# Mutating a minibinder against a DUF4806 domain-containing protein

The target is a DUF4806 domain-containing protein from ants (Formicidae).

Target sequence: MLRMQAASNVMLKNITERLKKIEAAIKNRGQNVEEVNDNLIAPFLPLNAIDIVKEFDALLKMSHDTTRQFKHLISKTGGNNARDGIHRIFKKTFTNECAMKCSWKGHRNNFQVSNLHLTQIIKRQVIMRFTTCTEGEFDFITAEWFRFAQQRYKREKSKEIIMEENTEDD

Starting minibinder: MSEEEIEKFEKIVEEIASLLEELAKYPEVRGEVEAFINVFREAIASGDIEGLEELREILRRELRRVRR

All structures and outcomes described here come from computation, and no affinity has been measured.

## The region around target Met62 and Glu23

The mutation Ala43Gly removes a methyl group from helix 2 of the binder, where alanine only grazes target Met62. Judged against the parent sequence, it confers no appreciable change in predicted binding. Glycine remains just within reach of the methionine, so the methyl probably contributes little. The parent is kept.

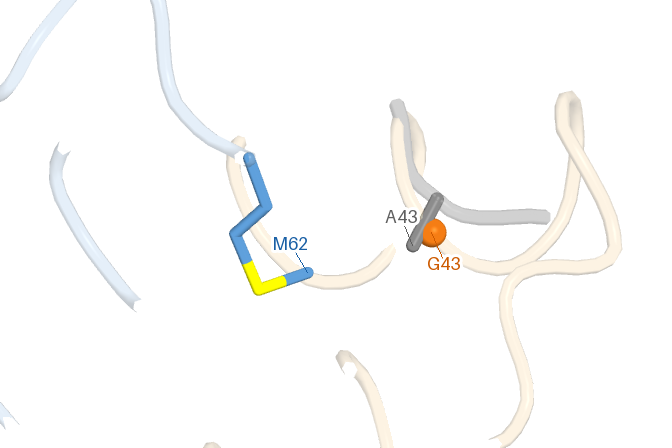
Ala43Gly beside target Met62, with the old side chain in gray, the new one in orange and target residues in blue. Each close-up shows one of several predicted models, with close polar atoms joined by dashes; some don't hold up in repeat predictions, and the text doesn't count them.

Arg41Ile/Asp48Val/Gly51Leu/Glu62Met places hydrophobic side chains in helix 2, the following loop and helix 3. Binder Arg41 forms a salt bridge with target Glu23, while Asp48 and Gly51 brush target Met62, and Glu62 brushes target Pro43. In this mutant, interaction with the target is predicted to be disfavored, and the mutations are dropped. No reliable bound arrangement emerges. Isoleucine cannot sustain the salt bridge, which is one plausible cause among the four changes.

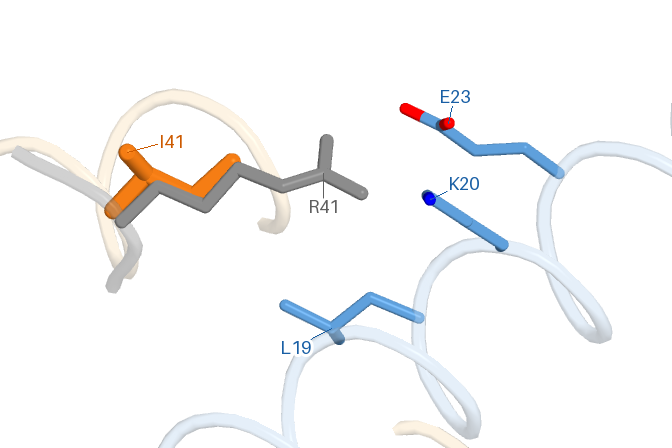
Arg41Ile with target Leu19, Lys20 and Glu23.

## Helices 1 and 2 along target Met11 to Arg29

In Val13Gln/Ser18Pro/Ala24Val/Glu34Lys, three mutations fall in helix 1. There Val13 rests against target Met11 and Ile15, Ser18 hydrogen-bonds to target Arg18, and Ala24 skims target Ile22. Glu34, in helix 2, lies against target Ile26. The predicted effect on binding is strongly unfavorable, and the parent stands. The complex cannot be modelled with confidence. Proline is a natural suspect, since it lacks the backbone NH needed in the middle of a helix.

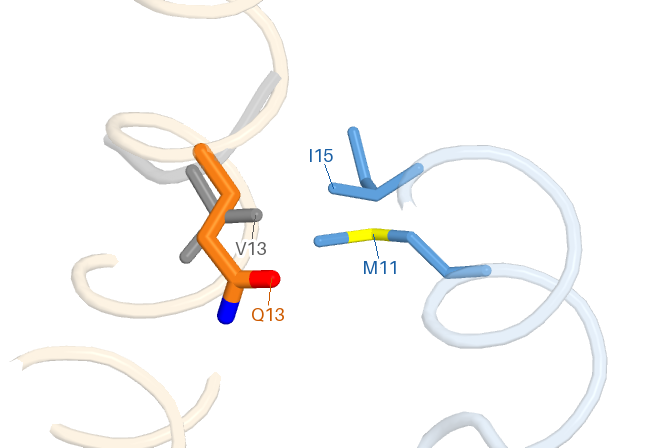
Val13Gln with target Met11 and Ile15.

Val13Ser/Ala17Val/Arg30Ala changes the same valine, along with Ala17, which lightly contacts target Ile15 and Arg18. Binder Arg30 lies against target Ile26 and Arg29, bringing two positive charges together. The resulting mutant is predicted to bind more tightly and becomes the parent sequence. Ser13 makes only faint contact, but Val17 now nestles against target Ile15, Arg18 and Leu19, and Ala30 still meets target Ile26. Added packing and relief of charge repulsion may both help. Elsewhere, the backbone of binder Ala24 gains a hydrogen bond to target Arg29, while that of Gly31 loses one to target Asn39.

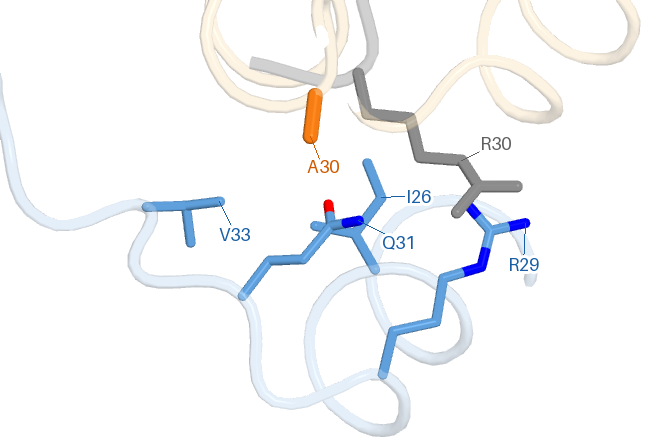
Arg30Ala with target Ile26, Arg29, Gln31 and Val33.

Leu20Phe/Ile37Trp/Leu55Phe introduces an aromatic ring into each helix. Binder Leu20 grazes target Leu19 and Ile22, Ile37 sits against target Leu19, Ile22 and Glu23, and Leu55 contacts target Met62. Relative to the parent, these mutations greatly diminish predicted binding and are discarded. No dependable binding mode is found, perhaps because the rings crowd the interface or the binder's own core.

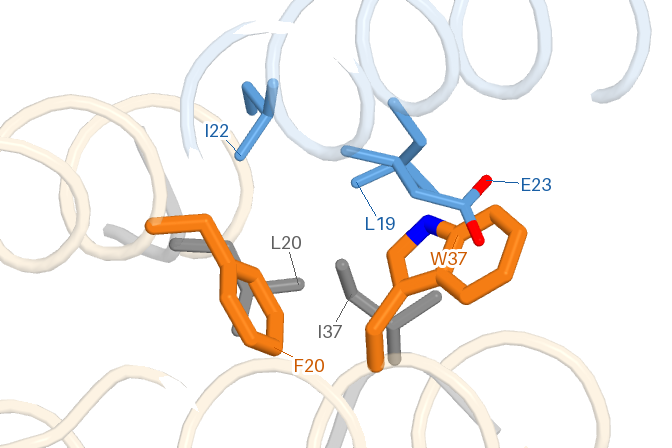
Ile37Trp and Leu20Phe with target Leu19, Ile22 and Glu23.

Ser18Ala/Asn38Gly removes a hydroxyl that hydrogen-bonds to target Arg18 and an amide at the fringe of target Asp65. The interaction is predicted to be essentially unaffected, so the parent is retained. Ala18 only brushes the arginine, and Gly38 has no lasting target contact. The hydrogen bond seems dispensable, possibly because binder Glu14 and Glu21 already pair with that arginine.

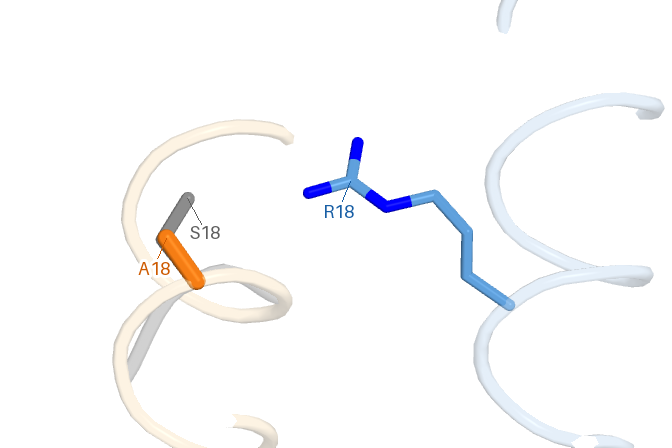
Ser18Ala beside target Arg18.

Glu14Asp/Ile37Thr shortens one of those acids and puts a smaller, more polar residue in place of the isoleucine facing target Leu19, Ile22 and Glu23. The prediction for binding is favorable, and both mutations are carried forward. Asp14 preserves the salt bridge to target Arg18. Thr37 keeps only the contact with target Leu19, which binder Arg41 now also reaches. Together with the tryptophan mutant, this suggests that a compact residue suits position 37, although neither mutant isolates it.

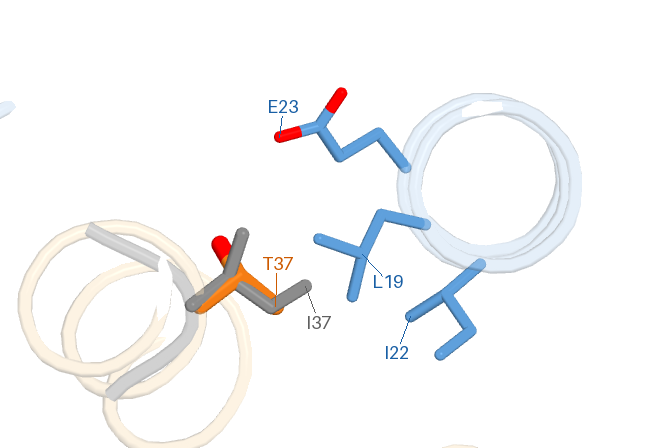
Ile37Thr with target Leu19, Ile22 and Glu23.

## Helices 2 and 3 along target Asn39 to Asp65

Ala35Asn/Glu62Ala alters a helix 2 alanine set against target Leu40 and the helix 3 glutamate near target Pro43. This mutant is predicted to be a much looser binder than the parent and is set aside. Its placement on the target is uncertain. A larger, polar amide may fit poorly against the leucine, but both mutants lacking binder Glu62 have fared badly, so that loss could also matter.

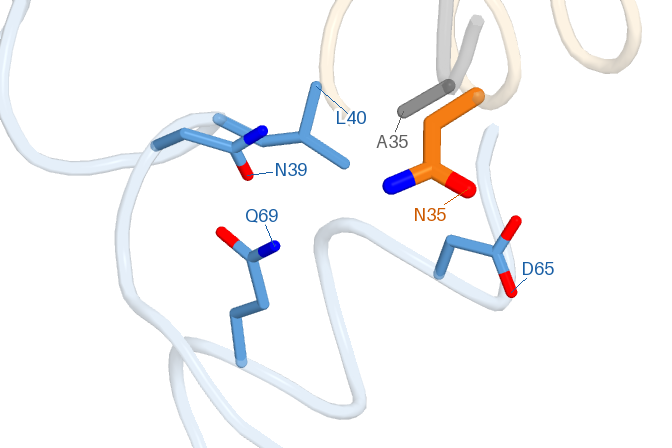
Ala35Asn with target Asn39, Leu40, Asp65 and Gln69.

Glu3Arg/Glu32Tyr/Glu42Gln replaces three binder acids. Glu3 contacts target Met4, Glu32 lies against target Pro43, and Glu42 hydrogen-bonds to target His64. Compared with the parent, the mutant shows sharply diminished predicted binding and is not kept. The model offers no trustworthy complex to inspect. Glutamine may be a poor substitute for the carboxylate at position 42, but the tyrosine ring or the charge reversal at position 3 could equally be responsible.

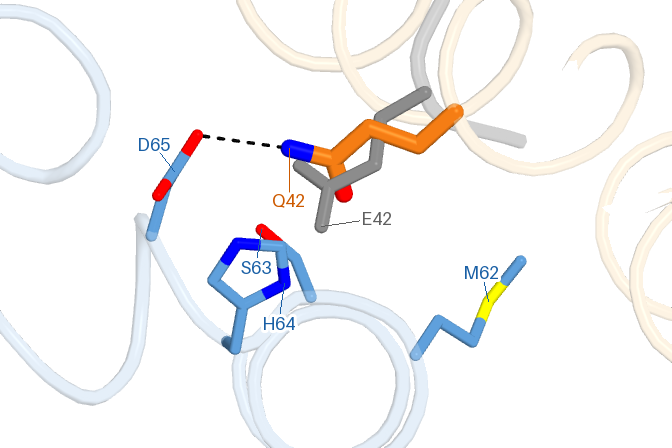
Glu42Gln with target Met62, Ser63, His64 and Asp65.

Glu32Arg alone reverses the charge of the residue beside target Pro43. With this mutation the interaction is predicted to be favored, and the mutant becomes the parent. Arg32 lies along target Pro43 and Phe44 and forms a salt bridge with target Glu55. Its long aliphatic stem and positive tip appear to suit a hydrophobic patch bordered by an acid. Neighboring contacts shift too: binder Glu34 gains a hydrogen bond to target Asn39, while Phe36 and Val39 leave target Leu40. Here the gain can be assigned to a single mutation.

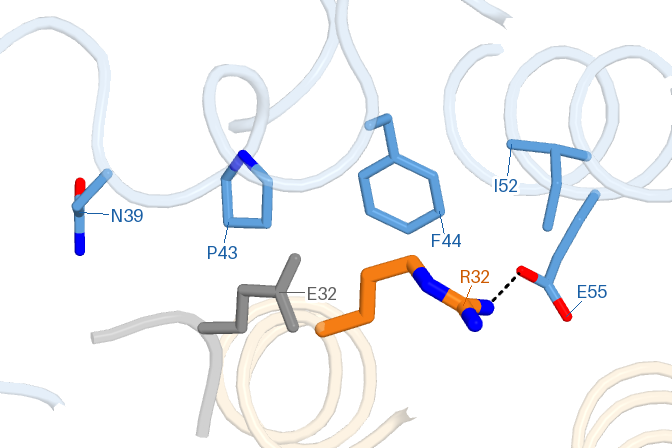
Glu32Arg with target Asn39, Pro43, Phe44, Ile52 and Glu55.

Pro27Val/Gly31Phe/Val33Asn/Asn38His begins at a loop proline with no persistent target contact. In helix 2, Gly31 skims target Pro43, Val33 rests on target Ile26, and Asn38 now touches target Leu40. The computed effect on binding is neutral, leaving the parent in place. Phe31 settles against target Pro43 and His38 hydrogen-bonds to target Asp65, but Asn33 largely withdraws from target Ile26 and binder Arg32 loses its salt bridge. Gains and losses may simply cancel.

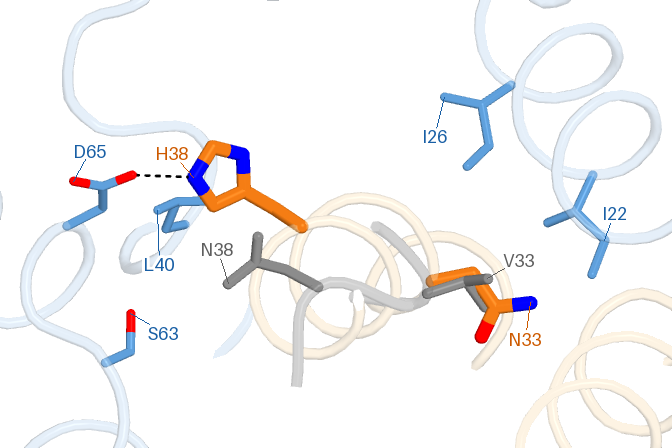
Asn38His and Val33Asn with target Ile22, Ile26, Leu40, Ser63 and Asp65.

Glu42Ser/Glu54Gly truncates two binder glutamates. Despite the nearby negative charge of target Asp65, Glu42 hydrogen-bonds to target Ser63 and to the backbone of target His64 and Asp65. Glu54 pairs with target Lys61 and lies against target Met62. The mutant is predicted to bind far more loosely, and the parent stands. Neither replacement holds a target contact, and binder Thr37 and Val39 lose their packing with target Leu19 and Leu59, respectively. Serine is probably too short to make the hydrogen bonds, while glycine gives up packing and may weaken helix 3.

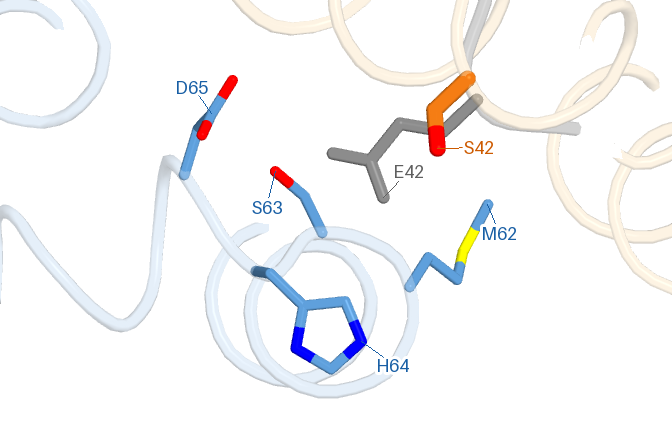
Glu42Ser with target Met62, Ser63, His64 and Asp65.

## The hydrophobic face and its rim

Ile6Gln/Ala24Val/Glu34Leu/Phe40Leu spans helices 1 and 2. Ile6 touches target Met4, and the Ala24 backbone hydrogen-bonds to target Arg29. Glu34 hydrogen-bonds to target Asn39, and Phe40 covers target Ile15 and Leu19. Judged against the parent, the set improves predicted binding, and all four mutations are adopted. Val24 keeps the backbone bond and adds contact with target Ile22, while Leu34 lies against target Asn39 and Leu40. Gln6 still meets target Met4, and binder Leu40 retains target Leu19. Better aliphatic packing is a plausible explanation. Ala24Val also appeared in the proline-containing mutant, a reminder that a mutation shares the outcome of its companions.

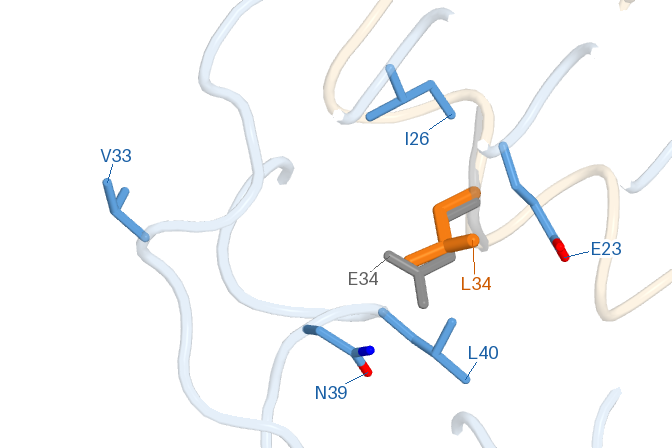
Glu34Leu with target Glu23, Ile26, Val33, Asn39 and Leu40.

Phe9Tyr/Phe36Tyr adds a hydroxyl to two binder rings. Phe9 has no stable target contact, whereas Phe36 rests against target Phe44. The interaction is predicted to be disfavored, and both phenylalanines stay. Tyr9 reaches target Met4 and Tyr36 adds target Leu59, but binder Glu3 loses target Met4 and Arg32 loses its salt bridge. Placing a hydroxyl among hydrophobic side chains without a hydrogen-bond partner may cost more than the extra contact returns.

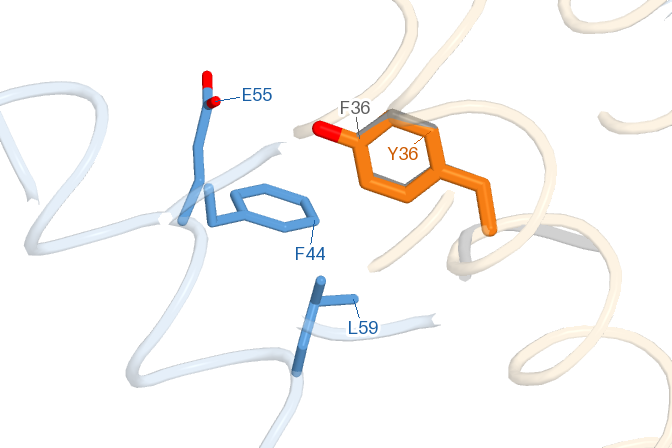
Phe36Tyr with target Phe44, Glu55 and Leu59.

Asp14Tyr/Tyr26Gln/Val33Trp replaces an acid paired with target Arg18, a loop tyrosine grazing target Arg29, and the valine on target Ile26. The predicted effect on binding is unfavorable, and the parent is retained. Tyr14 spreads over target Met11, Asn14 and Ile15 but forfeits the salt bridge. Gln26 gains a backbone hydrogen bond to target Arg29, while Trp33 scarcely reaches target Ile26. Binder Val17, Val24 and Phe36 all lose hydrophobic contacts, suggesting that the added bulk disturbs the fit.

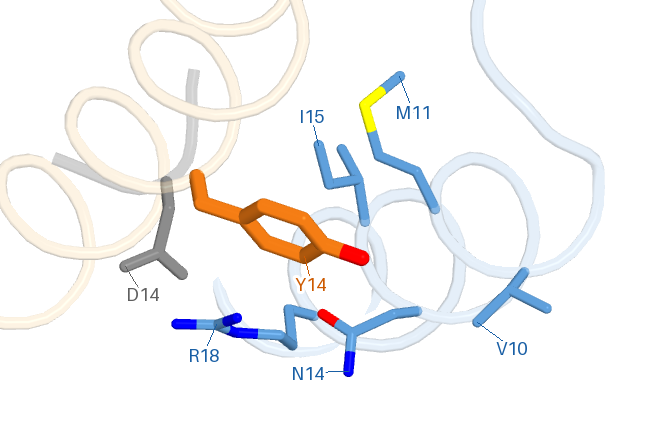
Asp14Tyr with target Val10, Met11, Asn14, Ile15 and Arg18.

Glu3Met/Glu10Asn/Glu54Leu neutralizes binder acids that touch target Met4, Met11 and Met62, respectively, with Glu54 also bridging to target Lys61. The mutant is predicted to bind about as tightly as the parent and is not adopted. All three methionine contacts survive, and Asn10 adds a hydrogen bond to target Ser8. Leu54 cannot form the salt bridge, so the comparison with glycine suggests that having a side chain here may matter more than its charge.

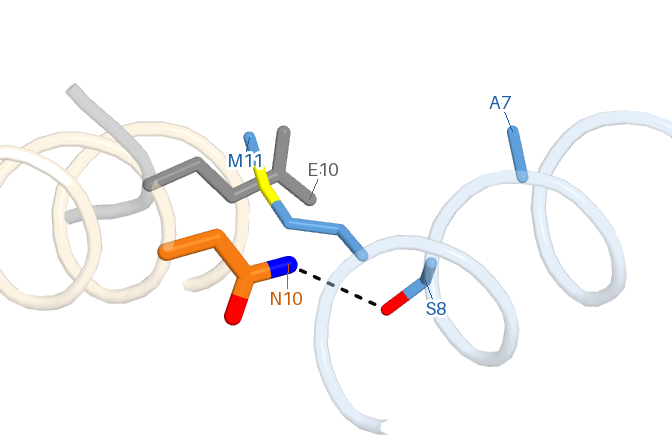
Glu10Asn with target Ala7, Ser8 and Met11.

Ala30Asp/Ala43Leu/Glu54Val changes an alanine now lying against target Arg29, another with no steady target contact, and the glutamate beside target Lys61 and Met62. Relative to the parent, it confers improved predicted binding and is carried forward. Asp30 forms a salt bridge with target Arg29, hydrogen-bonds to target Gln31 and contacts target Ile26. Val54 stays against target Met62, which Leu43 just reaches. Binder Arg32 trades its salt bridge for a hydrogen bond to the backbone of target Pro43. The progression from arginine through alanine to aspartate at position 30 fits charge complementarity, though other mutations accompany each step.

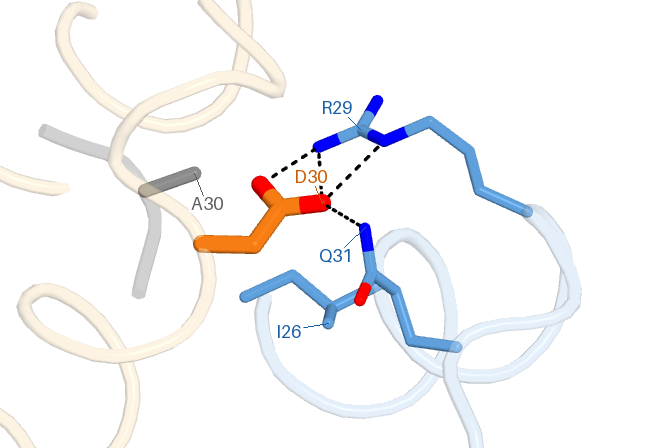
Ala30Asp with target Ile26, Arg29 and Gln31.

## The interface as a whole

This last mutant is the best design overall, with a confidently modelled interface and predicted binding far better than that of the starting minibinder.

Final sequence: MSEEEQEKFEKISDEIVSLLEELVKYPEVDGRVLAFTNVLRELIASGDIEGLEVLREILRRELRRVRR

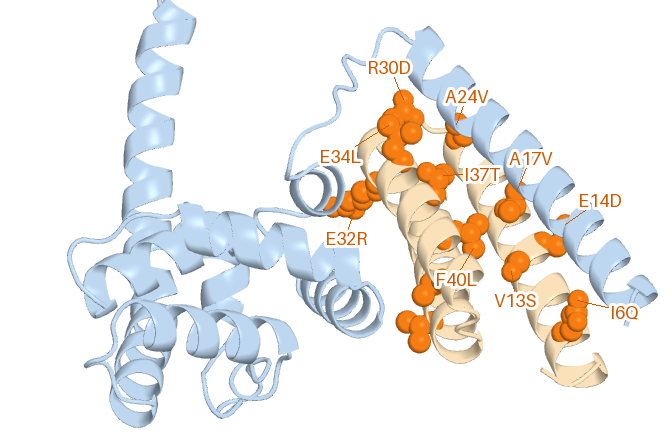
The final complex, with the target in pale blue, the binder in pale orange and side chains that differ from the start as orange spheres.

The predictions favor modestly sized side chains along the target helix bearing Ile15, Leu19, Ile22 and Ile26, supplied by binder Val17, Val24, Val33, Leu34, Thr37 and Leu40. On the target's other hydrophobic surface, binder Ala35 meets target Leu40, Phe36 covers target Phe44 and Leu59, and Val54 and Leu55 meet target Met62.

Around this packing, the models favor complementary polar groups: binder acids at 14 and 21 for target Arg18, an acid at 30 for target Arg29, and arginine at 41 for target Glu23. Binder Glu42 supplies hydrogen bonds to target Ser63, His64 and Asp65. Arginine at 32 is the one gain shown in isolation, and its contact with target Pro43 and Phe44 outlasts its salt bridge.

Since most mutations come in groups, the cautions are tentative. The predictions argue against proline within helix 1, large rings at binder positions 14, 33 and 37, a hydroxyl on Phe36, a positive charge facing target Arg29, and replacing binder Ala35, Arg41, Glu42 or Glu62.